# Substitutions in a nanobody against a DUF3299 protein

The target was a DUF3299 domain-containing protein from Rhodobacterales. The site spanned several strands and their neighboring loops, mixing hydrophobic side chains with acidic residues and exposed backbone. All structures and binding effects described here were computed by prediction, and none was measured in a laboratory.

Target sequence: MRALPLIALALLSQPAMANPWDLITGITYKETETETSWSVEKTIPEELRAQAGEFTITGFYVPVEAQAQVTQFLLVPDPADCPFCGTNGYGPTLEVQMSRPVPDMAEATEVTVTGTLNFDESPETYRAVFLTEGALVN

Starting nanobody (VHH) sequence: EVQLVESGGGLVQPGGSLTLSCAASGSTSSINIMAWYRQAPGKKRELVAGILNNGVTYYMDSVKGRFTISRDNAKNSVYLQMNSLRAEDTAVYYCAAFNMFTSTADYWGQGTLVTVSS

In silico complex, binder last:
């Protein structure tokens, strides 16, 4: 006889919130170009903005650089996703900056990371969100 | 500063082949993605193929098996081998380079026209 069913019931008490990737893919972009400038306005969902600060997400590791120890990498929501196949050169991705170096992982390794969610409001770049102080969670 | 120069475009028959080249010069050490995009008249620019610094490649579905992206690090160059060309591949092809981590400004070439027509 095992008490494992009681632990499963505790997991069911967690809020069934929107998938964080749905919020990230809900960001929209409006370009404005003049004779002398280019800019992009980002509309970040309020539900995503409300998660500024501590944030946890599960995604698939994309090894961009060939390094034995990594402090920075990308996550994608699907192991087949292309991190730069979007119309603006960025697919559904999240940049992760780690608090400490970690060993490189195999492409498409599923990882859960917690860290500080940041927003990039600069009109000079398409980057809208990124995670700092990242730490792996089992 | 990064400068990108494309070459290799032209007129080709359906079923034909072309190789596009893109030479990068300047401060290329911050670049971790090089890619080919294309834009047909009246359409949005779309990714065709990309290559990361670690050699990983990506292709749009309609070109898989027909197009191959490759890189020559010694020449700071990226290539697009286009085989089995179709009329719908007609577009201006752009080389692009950027850094996915630092939000560094994207760099684009001026484009090279590929026309697939009988």
């Amino acid at each position: 006889m095992r008490a494992l069913p009681l632990i499963a019931l505790a997991l069911l008490s967690q809020p069934a919130m929107a998938n964080p990737w749905d919020l990230i893919t809900g960001i929209t972009y409006k370009e404005t170009e003049t004779e002398t400038s280019w800019s992009v306005e980002k509309t970040i969902p309020e539900e995503l903005r409300a998660q500024a600060g501590e944030f946890t997400i599960t995604g698939f590791y994309v090894p961009v650089e060939a390094q034995a120890q990594v402090t920075q990498f990308l996550l994608v929501p699907d192991p087949a996703d292309c991190p730069f196949c979007g119309t603006n050169g960025y697919g559904p991705t999240l940049e992760v900056q780690m608090s400490r170096p970690v060993p490189d992982m195999a492409e498409a390794t599923e990882v859960t990371v917690t860290g500080t969610l940041n927003f990039d409001e600069s009109p000079e770049t398409y980057r809208a969100v990124f995670l700092t102080e990242g730490a792996l969670v089992n | 500063e990064v400068q990108l120069v494309e070459s290799g475009g032209g007129l080709v028959q359906p079923g034909g082949s072309l190789t596009l080249s893109c030479a990068a010069s300047g401060s290329t050490s911050s670049i971790n993605i090089m890619a080919w995009y294309r834009q047909a008249p009246g359409k949005k620019r779309e990714l065709v193929a990309g290559i990361l610094n670690n050699g990983v490649t990506y292709y749009m579905d309609s070109v898989k098996g027909r197009f191959t992206i490759s890189r020559d690090n010694a020449k700071n160059s990226v290539y697009l081998q286009m085989n089995s060309l179709r009329a719908e591949d007609t577009a201006v092809y752009y080389c692009a380079a950027f850094n996915m981590f630092t939000s560094t400004a994207d760099y684009w070439g001026q484009g090279t026209l590929v026309t697939v027509s009988s």

Numbering ran sequentially along each chain rather than by an antibody scheme. At the start, binder Ile33, Tyr37, Leu47, Leu52 and Tyr58 surrounded target Phe84. CDR2 lay along target Pro63 to Ala66, while CDR3 reached target Leu74, Tyr90 and Thr125. Each mutant was made from, and compared with, the best design so far, called the working design.

## Ser103→Lys and Ala105→Arg

These CDR3 substitutions greatly boosted predicted affinity for the target. Binder Ser103 had only rested against target Thr125. Lysine lay against target Tyr90, Tyr126 and Arg127, hydrogen-bonded to Thr93, and used its backbone to bond with Thr125 and Tyr126. Binder Ala105 had lacked a steady contact, whereas arginine formed a salt bridge with target Glu33 and leaned on Trp38.

Binder Tyr58, Thr102 and Thr104 also gained hydrogen bonds. The longer side chains probably anchored CDR3, although this mutant could not separate their contributions. Both were carried forward.

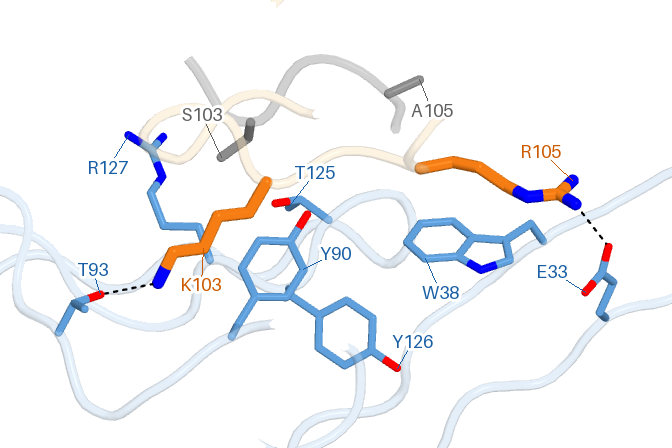
Ser103→Lys and Ala105→Arg, with old side chains in gray, new ones in orange, and target residues including Glu33, Trp38, Thr93 and Tyr126 in blue. In every panel, a dashed line is a polar contact in that particular model; only those that persist from model to model count as bonds in the text.

## Phe101→Tyr and Lys103→Arg

With these substitutions in place, the binder was predicted to roughly match the working design. Tyrosine kept the phenylalanine's contacts with target Val64, Gln72, Phe73, Leu74 and Glu95, adding a hydrogen bond to the Gln72 backbone. Arginine reproduced the lysine's contacts, while binder Thr104 lost its bond to target Tyr90. Both changes largely preserved the existing chemistry, and neither was kept.

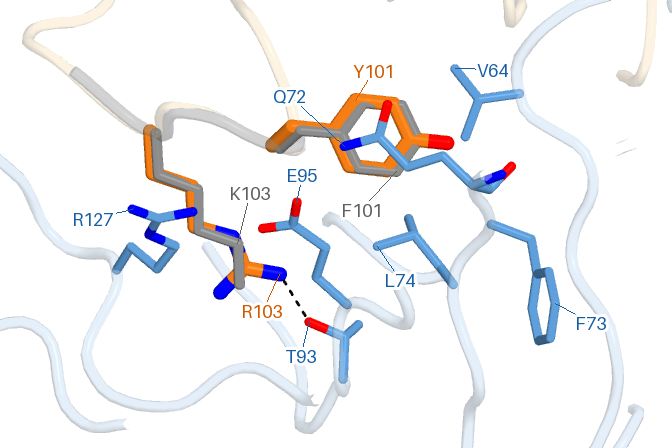
Phe101→Tyr and Lys103→Arg with target Val64, Gln72, Leu74 and Thr93.

## Asn54→Ser

Asn54→Ser came out as a large predicted improvement. Like asparagine, serine at this CDR2 position hydrogen-bonded to the backbone of target Pro63 and Val64, but it no longer touched Ala66. Binder Val56 gained contact with target Pro63, while binder Tyr58 and Thr104 lost hydrogen bonds. The smaller residue may have let CDR2 settle closer, though the contacts did not explain so large a gain. Serine was carried forward.

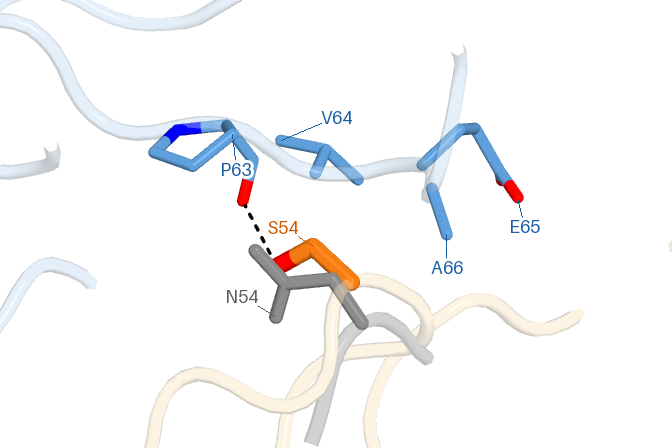
Asn54→Ser beside target Pro63, Val64, Glu65 and Ala66.

## Lys103→Arg and Arg105→Ala

The computed affinity of this mutant about equaled that of the working design. Arginine again made the lysine's contacts at binder position 103. Alanine gave up the salt bridge to target Glu33 and only grazed Trp38, suggesting that those contacts mattered little unless the other substitution compensated. The working design stayed unchanged.

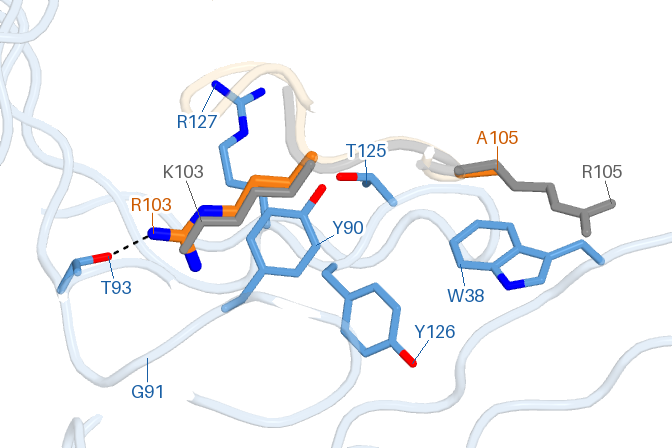
Lys103→Arg and Arg105→Ala with target Trp38, Tyr90, Thr93 and Tyr126.

## Met100→Leu

The Met100→Leu substitution left predicted affinity essentially intact. In CDR3, leucine retained the methionine's contacts with target Leu74, Pro83 and Tyr90 but not Phe84, and binder Leu52 picked up target Val64. A branched hydrophobic residue seemed an adequate stand-in on this nonpolar patch, but methionine was retained.

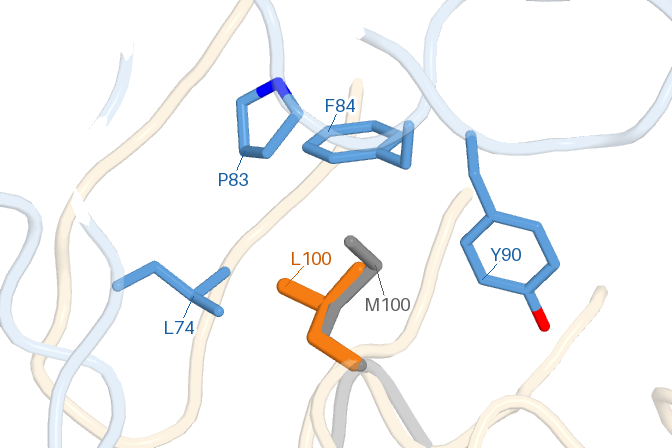
Met100→Leu among target Leu74, Pro83, Phe84 and Tyr90.

## Ile33→Ala and Thr104→Arg

With this pair in place, the binder was predicted to outbind the working design. Alanine in CDR1 still touched target Phe84, which now also met binder Ala35 and formed a backbone hydrogen bond with binder Tyr37. In CDR3, threonine had only brushed the target, whereas the arginine's backbone bonded to target Tyr90.

Binder Phe98 gained target Gly89, although CDR3 lost its bonds to target Thr125 and binder Met100 left target Leu74. Trimming the isoleucine may have seated target Phe84 better, but neither substitution was tested alone. Both were carried forward.

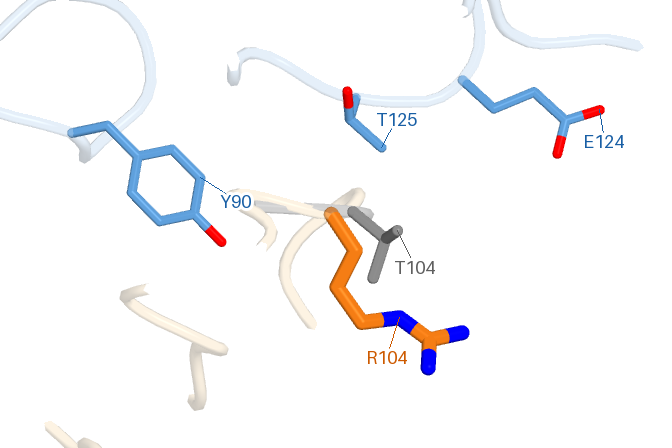
Thr104→Arg near target Tyr90, Glu124 and Thr125.

## Met100→Leu and Lys103→Arg

This combination was a predicted impairment. Leucine traded target Tyr90 for Leu74. Arginine kept most of the lysine's contacts, losing the bond to the backbone of target Thr93 and gaining one to Thr125. Each substitution had appeared in a neutral mutant earlier, so the cost may have come from pairing them or from the changed working design. The pair was dropped.

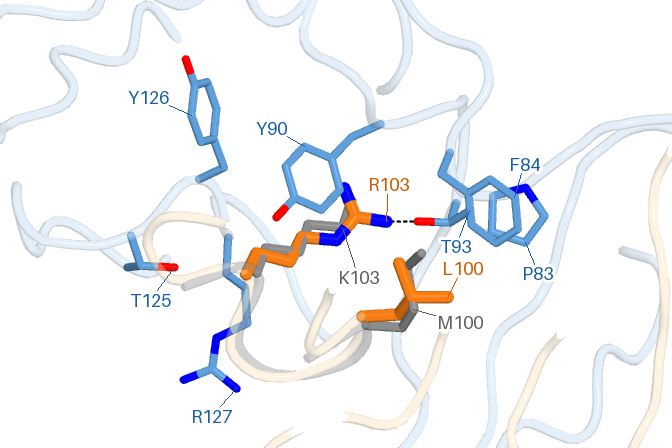
Met100→Leu and Lys103→Arg with target Pro83, Phe84, Tyr90 and Thr93.

## Arg104→Trp

The modelled affinity conferred by Arg104→Trp was level with that of the working design. Both residues bonded to target Tyr90 through their backbone, which probably explained why such different side chains were interchangeable. Binder Met100 regained target Leu74 without evident benefit, and arginine stayed.

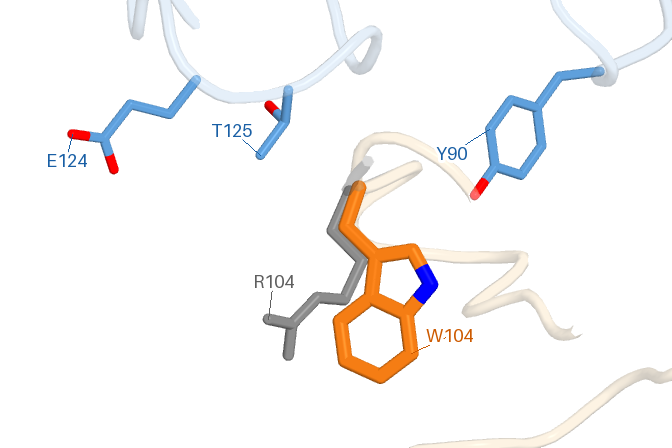
Arg104→Trp near target Tyr90, Glu124 and Thr125.

## Asn53→Tyr

The Asn53→Tyr substitution had little effect on expected affinity. Tyrosine preserved this CDR2 position's backbone pairing with target Val64 but lost the asparagine's hydrogen bond and packing with Glu65. Binder Asn32 took up both interactions, possibly offsetting the loss. The substitution was not adopted.

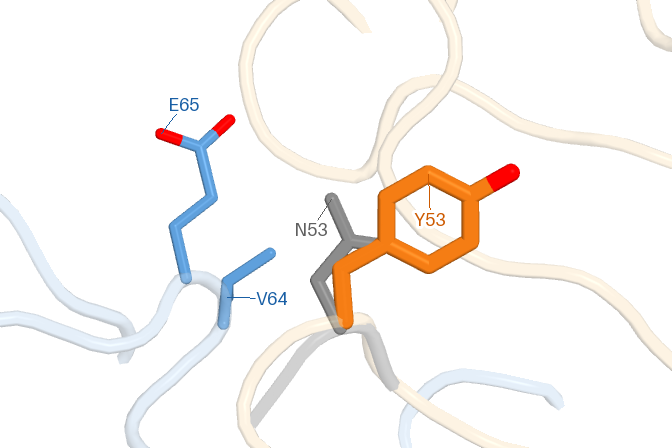
Asn53→Tyr beside target Val64 and Glu65.

## Lys103→Gly and Arg105→Leu

With these substitutions, the binder was predicted to underperform the working design. Glycine lost the lysine's hydrogen bonds and nearly all its packing, and leucine lost the arginine's hold on target Glu33 and Trp38. The binder shifted, and its Ala35, Leu47 and Tyr58 came away from target Phe84. Since removing binder Arg105 had been tolerated before, the small, flexible glycine was the likelier cause. Neither change was kept.

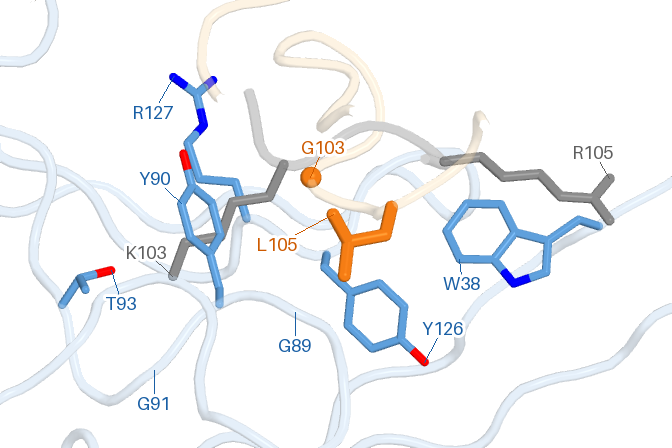
Lys103→Gly and Arg105→Leu with target Trp38, Tyr90, Thr93 and Tyr126.

## Arg105→Glu

Arg105→Glu was, by prediction, a wash. Reversing the charge removed the contacts with target Glu33 and Trp38. Meanwhile binder Arg104 exchanged its bond to target Tyr90 for a salt bridge with Glu124, and the CDR3 backbone regained bonds to target Thr125. The original salt bridge thus looked dispensable or replaceable. The working design kept arginine.

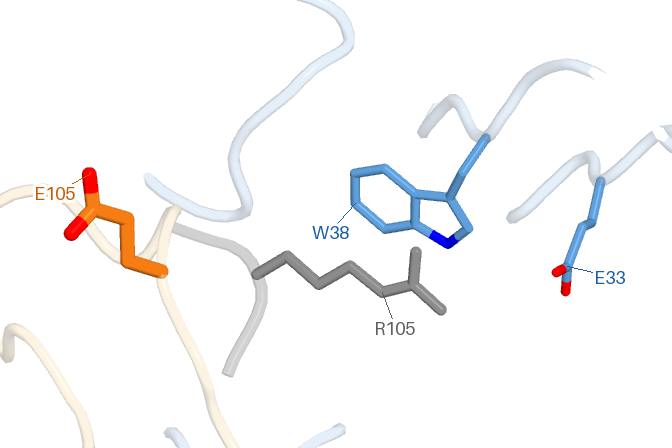
Arg105→Glu with target Glu33 and Trp38.

## Lys103→Tyr

The predicted affinity conferred by Lys103→Tyr trailed that of the working design. Tyrosine still lay against target Tyr90, Tyr126 and Arg127 and bonded to Thr93, but missed the Thr93 backbone. Binder Phe98 also lost target Gly89. A rigid, neutral ring apparently could not replace a flexible chain with a positive tip, which is well suited to reaching backbone carbonyls. Lysine stayed.

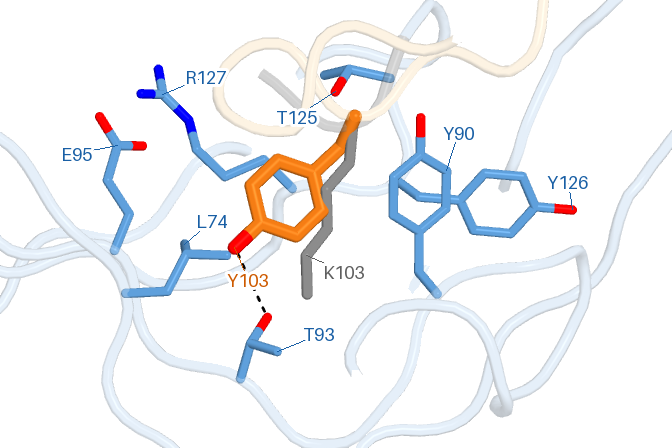
Lys103→Tyr among target Tyr90, Thr93, Tyr126 and Arg127.

## Tyr58→His and Lys103→Phe

These substitutions compromised computed affinity for the target. Phenylalanine, which has no polar tip, lost the lysine's hydrogen bonds and touched only target Tyr126. Histidine in CDR2 kept target Cys82 and Phe84 but swapped Pro83 for Cys85, and binder Ala35 and Phe98 lost target Phe84. The result fitted a preference for a basic residue at binder position 103, although histidine may have shared the blame. Both were discarded.

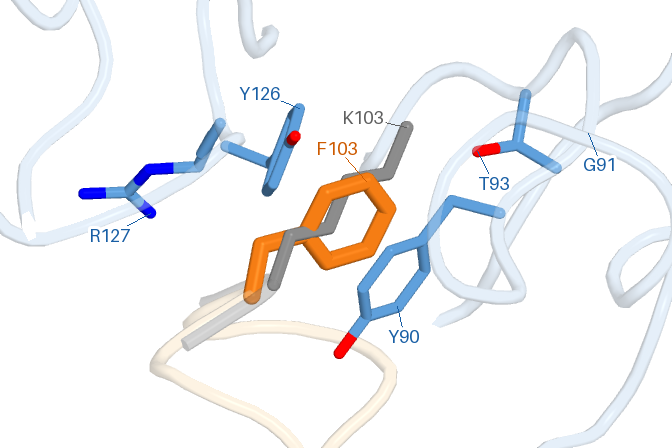
Lys103→Phe among target Tyr90, Thr93, Tyr126 and Arg127.

## Arg104→Lys

With Arg104→Lys in place, the binder was expected to perform much like the working design. Lysine kept the charge and the backbone bond to target Tyr90, and binder Thr102 and Lys103 regained bonds to target Thr125. Side-chain identity again seemed unimportant here, and arginine remained.

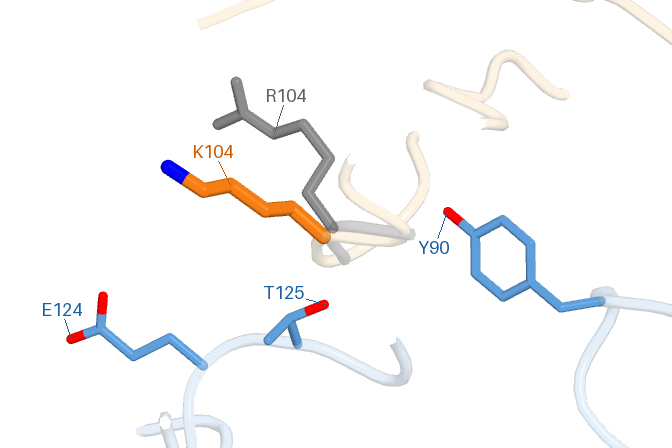
Arg104→Lys near target Tyr90, Glu124 and Thr125.

## Met34→Arg and Lys103→Ser

The prediction for this pair was weaker binding. Serine held on to target Tyr90 and Tyr126 but, probably being too short, lost Thr93 and Arg127. Binder position 34 in CDR1 scarcely met target Phe84 before or after, though neighboring binder Ala35 lost its contact there. Arginine might also have disturbed the nanobody's own packing, so the cause remained uncertain. Neither was retained.

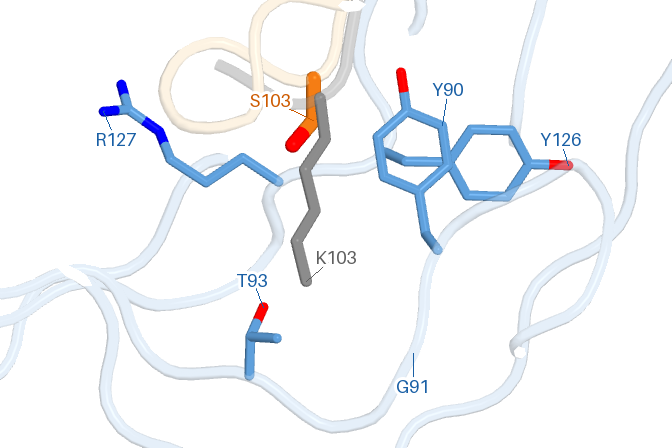
Lys103→Ser among target Tyr90, Thr93, Tyr126 and Arg127.

## Leu52→Pro and Asn99→Pro

The modelled affinity of this mutant fell far below that of the working design. Binder Pro52 in CDR2 kept target Phe84 and added Val64, while position 99 in CDR3 went from a glancing contact with target Tyr90 to no steady contact. The binder moved on the target, separating binder Met100 from target Pro83 and Tyr90, and binder Ala35 from target Phe84. Proline restricts the backbone and removes its amide hydrogen, so either substitution could have distorted a loop. Both were rejected.

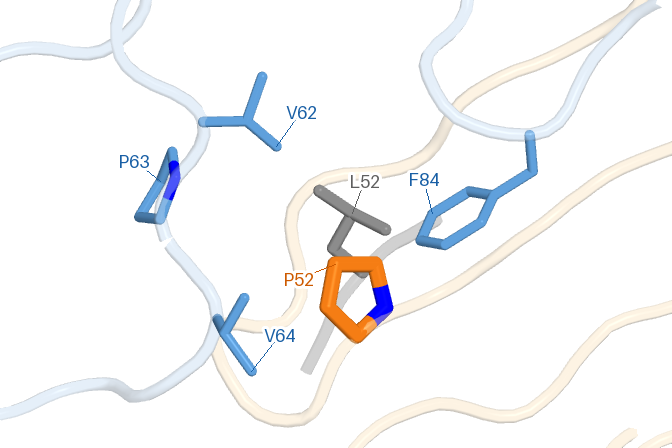
Leu52→Pro with target Val62, Pro63, Val64 and Phe84.

## The resulting design

The best design overall carried Ile33→Ala, Asn54→Ser, Ser103→Lys, Thr104→Arg and Ala105→Arg. It was predicted to bind far better than the starting nanobody, and its interface was modelled with confidence.

Final sequence: EVQLVESGGGLVQPGGSLTLSCAASGSTSSINAMAWYRQAPGKKRELVAGILNSGVTYYMDSVKGRFTISRDNAKNSVYLQMNSLRAEDTAVYYCAAFNMFTKRRDYWGQGTLVTVSS

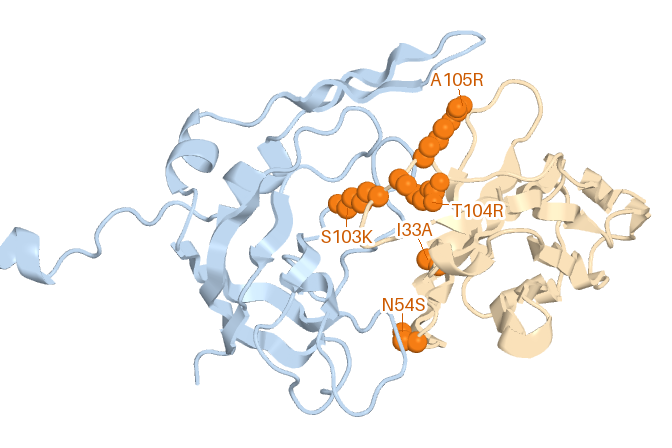
The whole final complex, with the target in pale blue, the binder in pale orange, and side chains that differ from the start as orange spheres.

## What this target wanted from a binder

The predictions favored a hydrophobic cradle around target Phe84, built from binder Ala33, Ala35, Leu47, Leu52, Tyr58, Phe98 and Met100, with binder Tyr37 bonding to the target backbone. An aromatic ring at binder position 101 covered target Val64 and Leu74. In CDR2, binder positions 53 and 54 paired with the backbone of target Val64, and a small polar serine at 54 was strongly preferred to asparagine.

At binder position 103, the predictions favored a long, flexible, positive side chain that lay against target Tyr90 and Tyr126 and reached Thr93. Lysine served most reliably, and arginine matched it in some combinations. Binder positions 53, 104 and 105 tolerated quite different side chains, even a charge reversal at 105.

The changes to avoid, by prediction, were tyrosine at binder position 103 and probably phenylalanine, serine or glycine there, although these were judged only alongside other substitutions. Combining binder Leu100 with Arg103 was also disfavored, and paired prolines at binder positions 52 and 99 carried the heaviest predicted cost.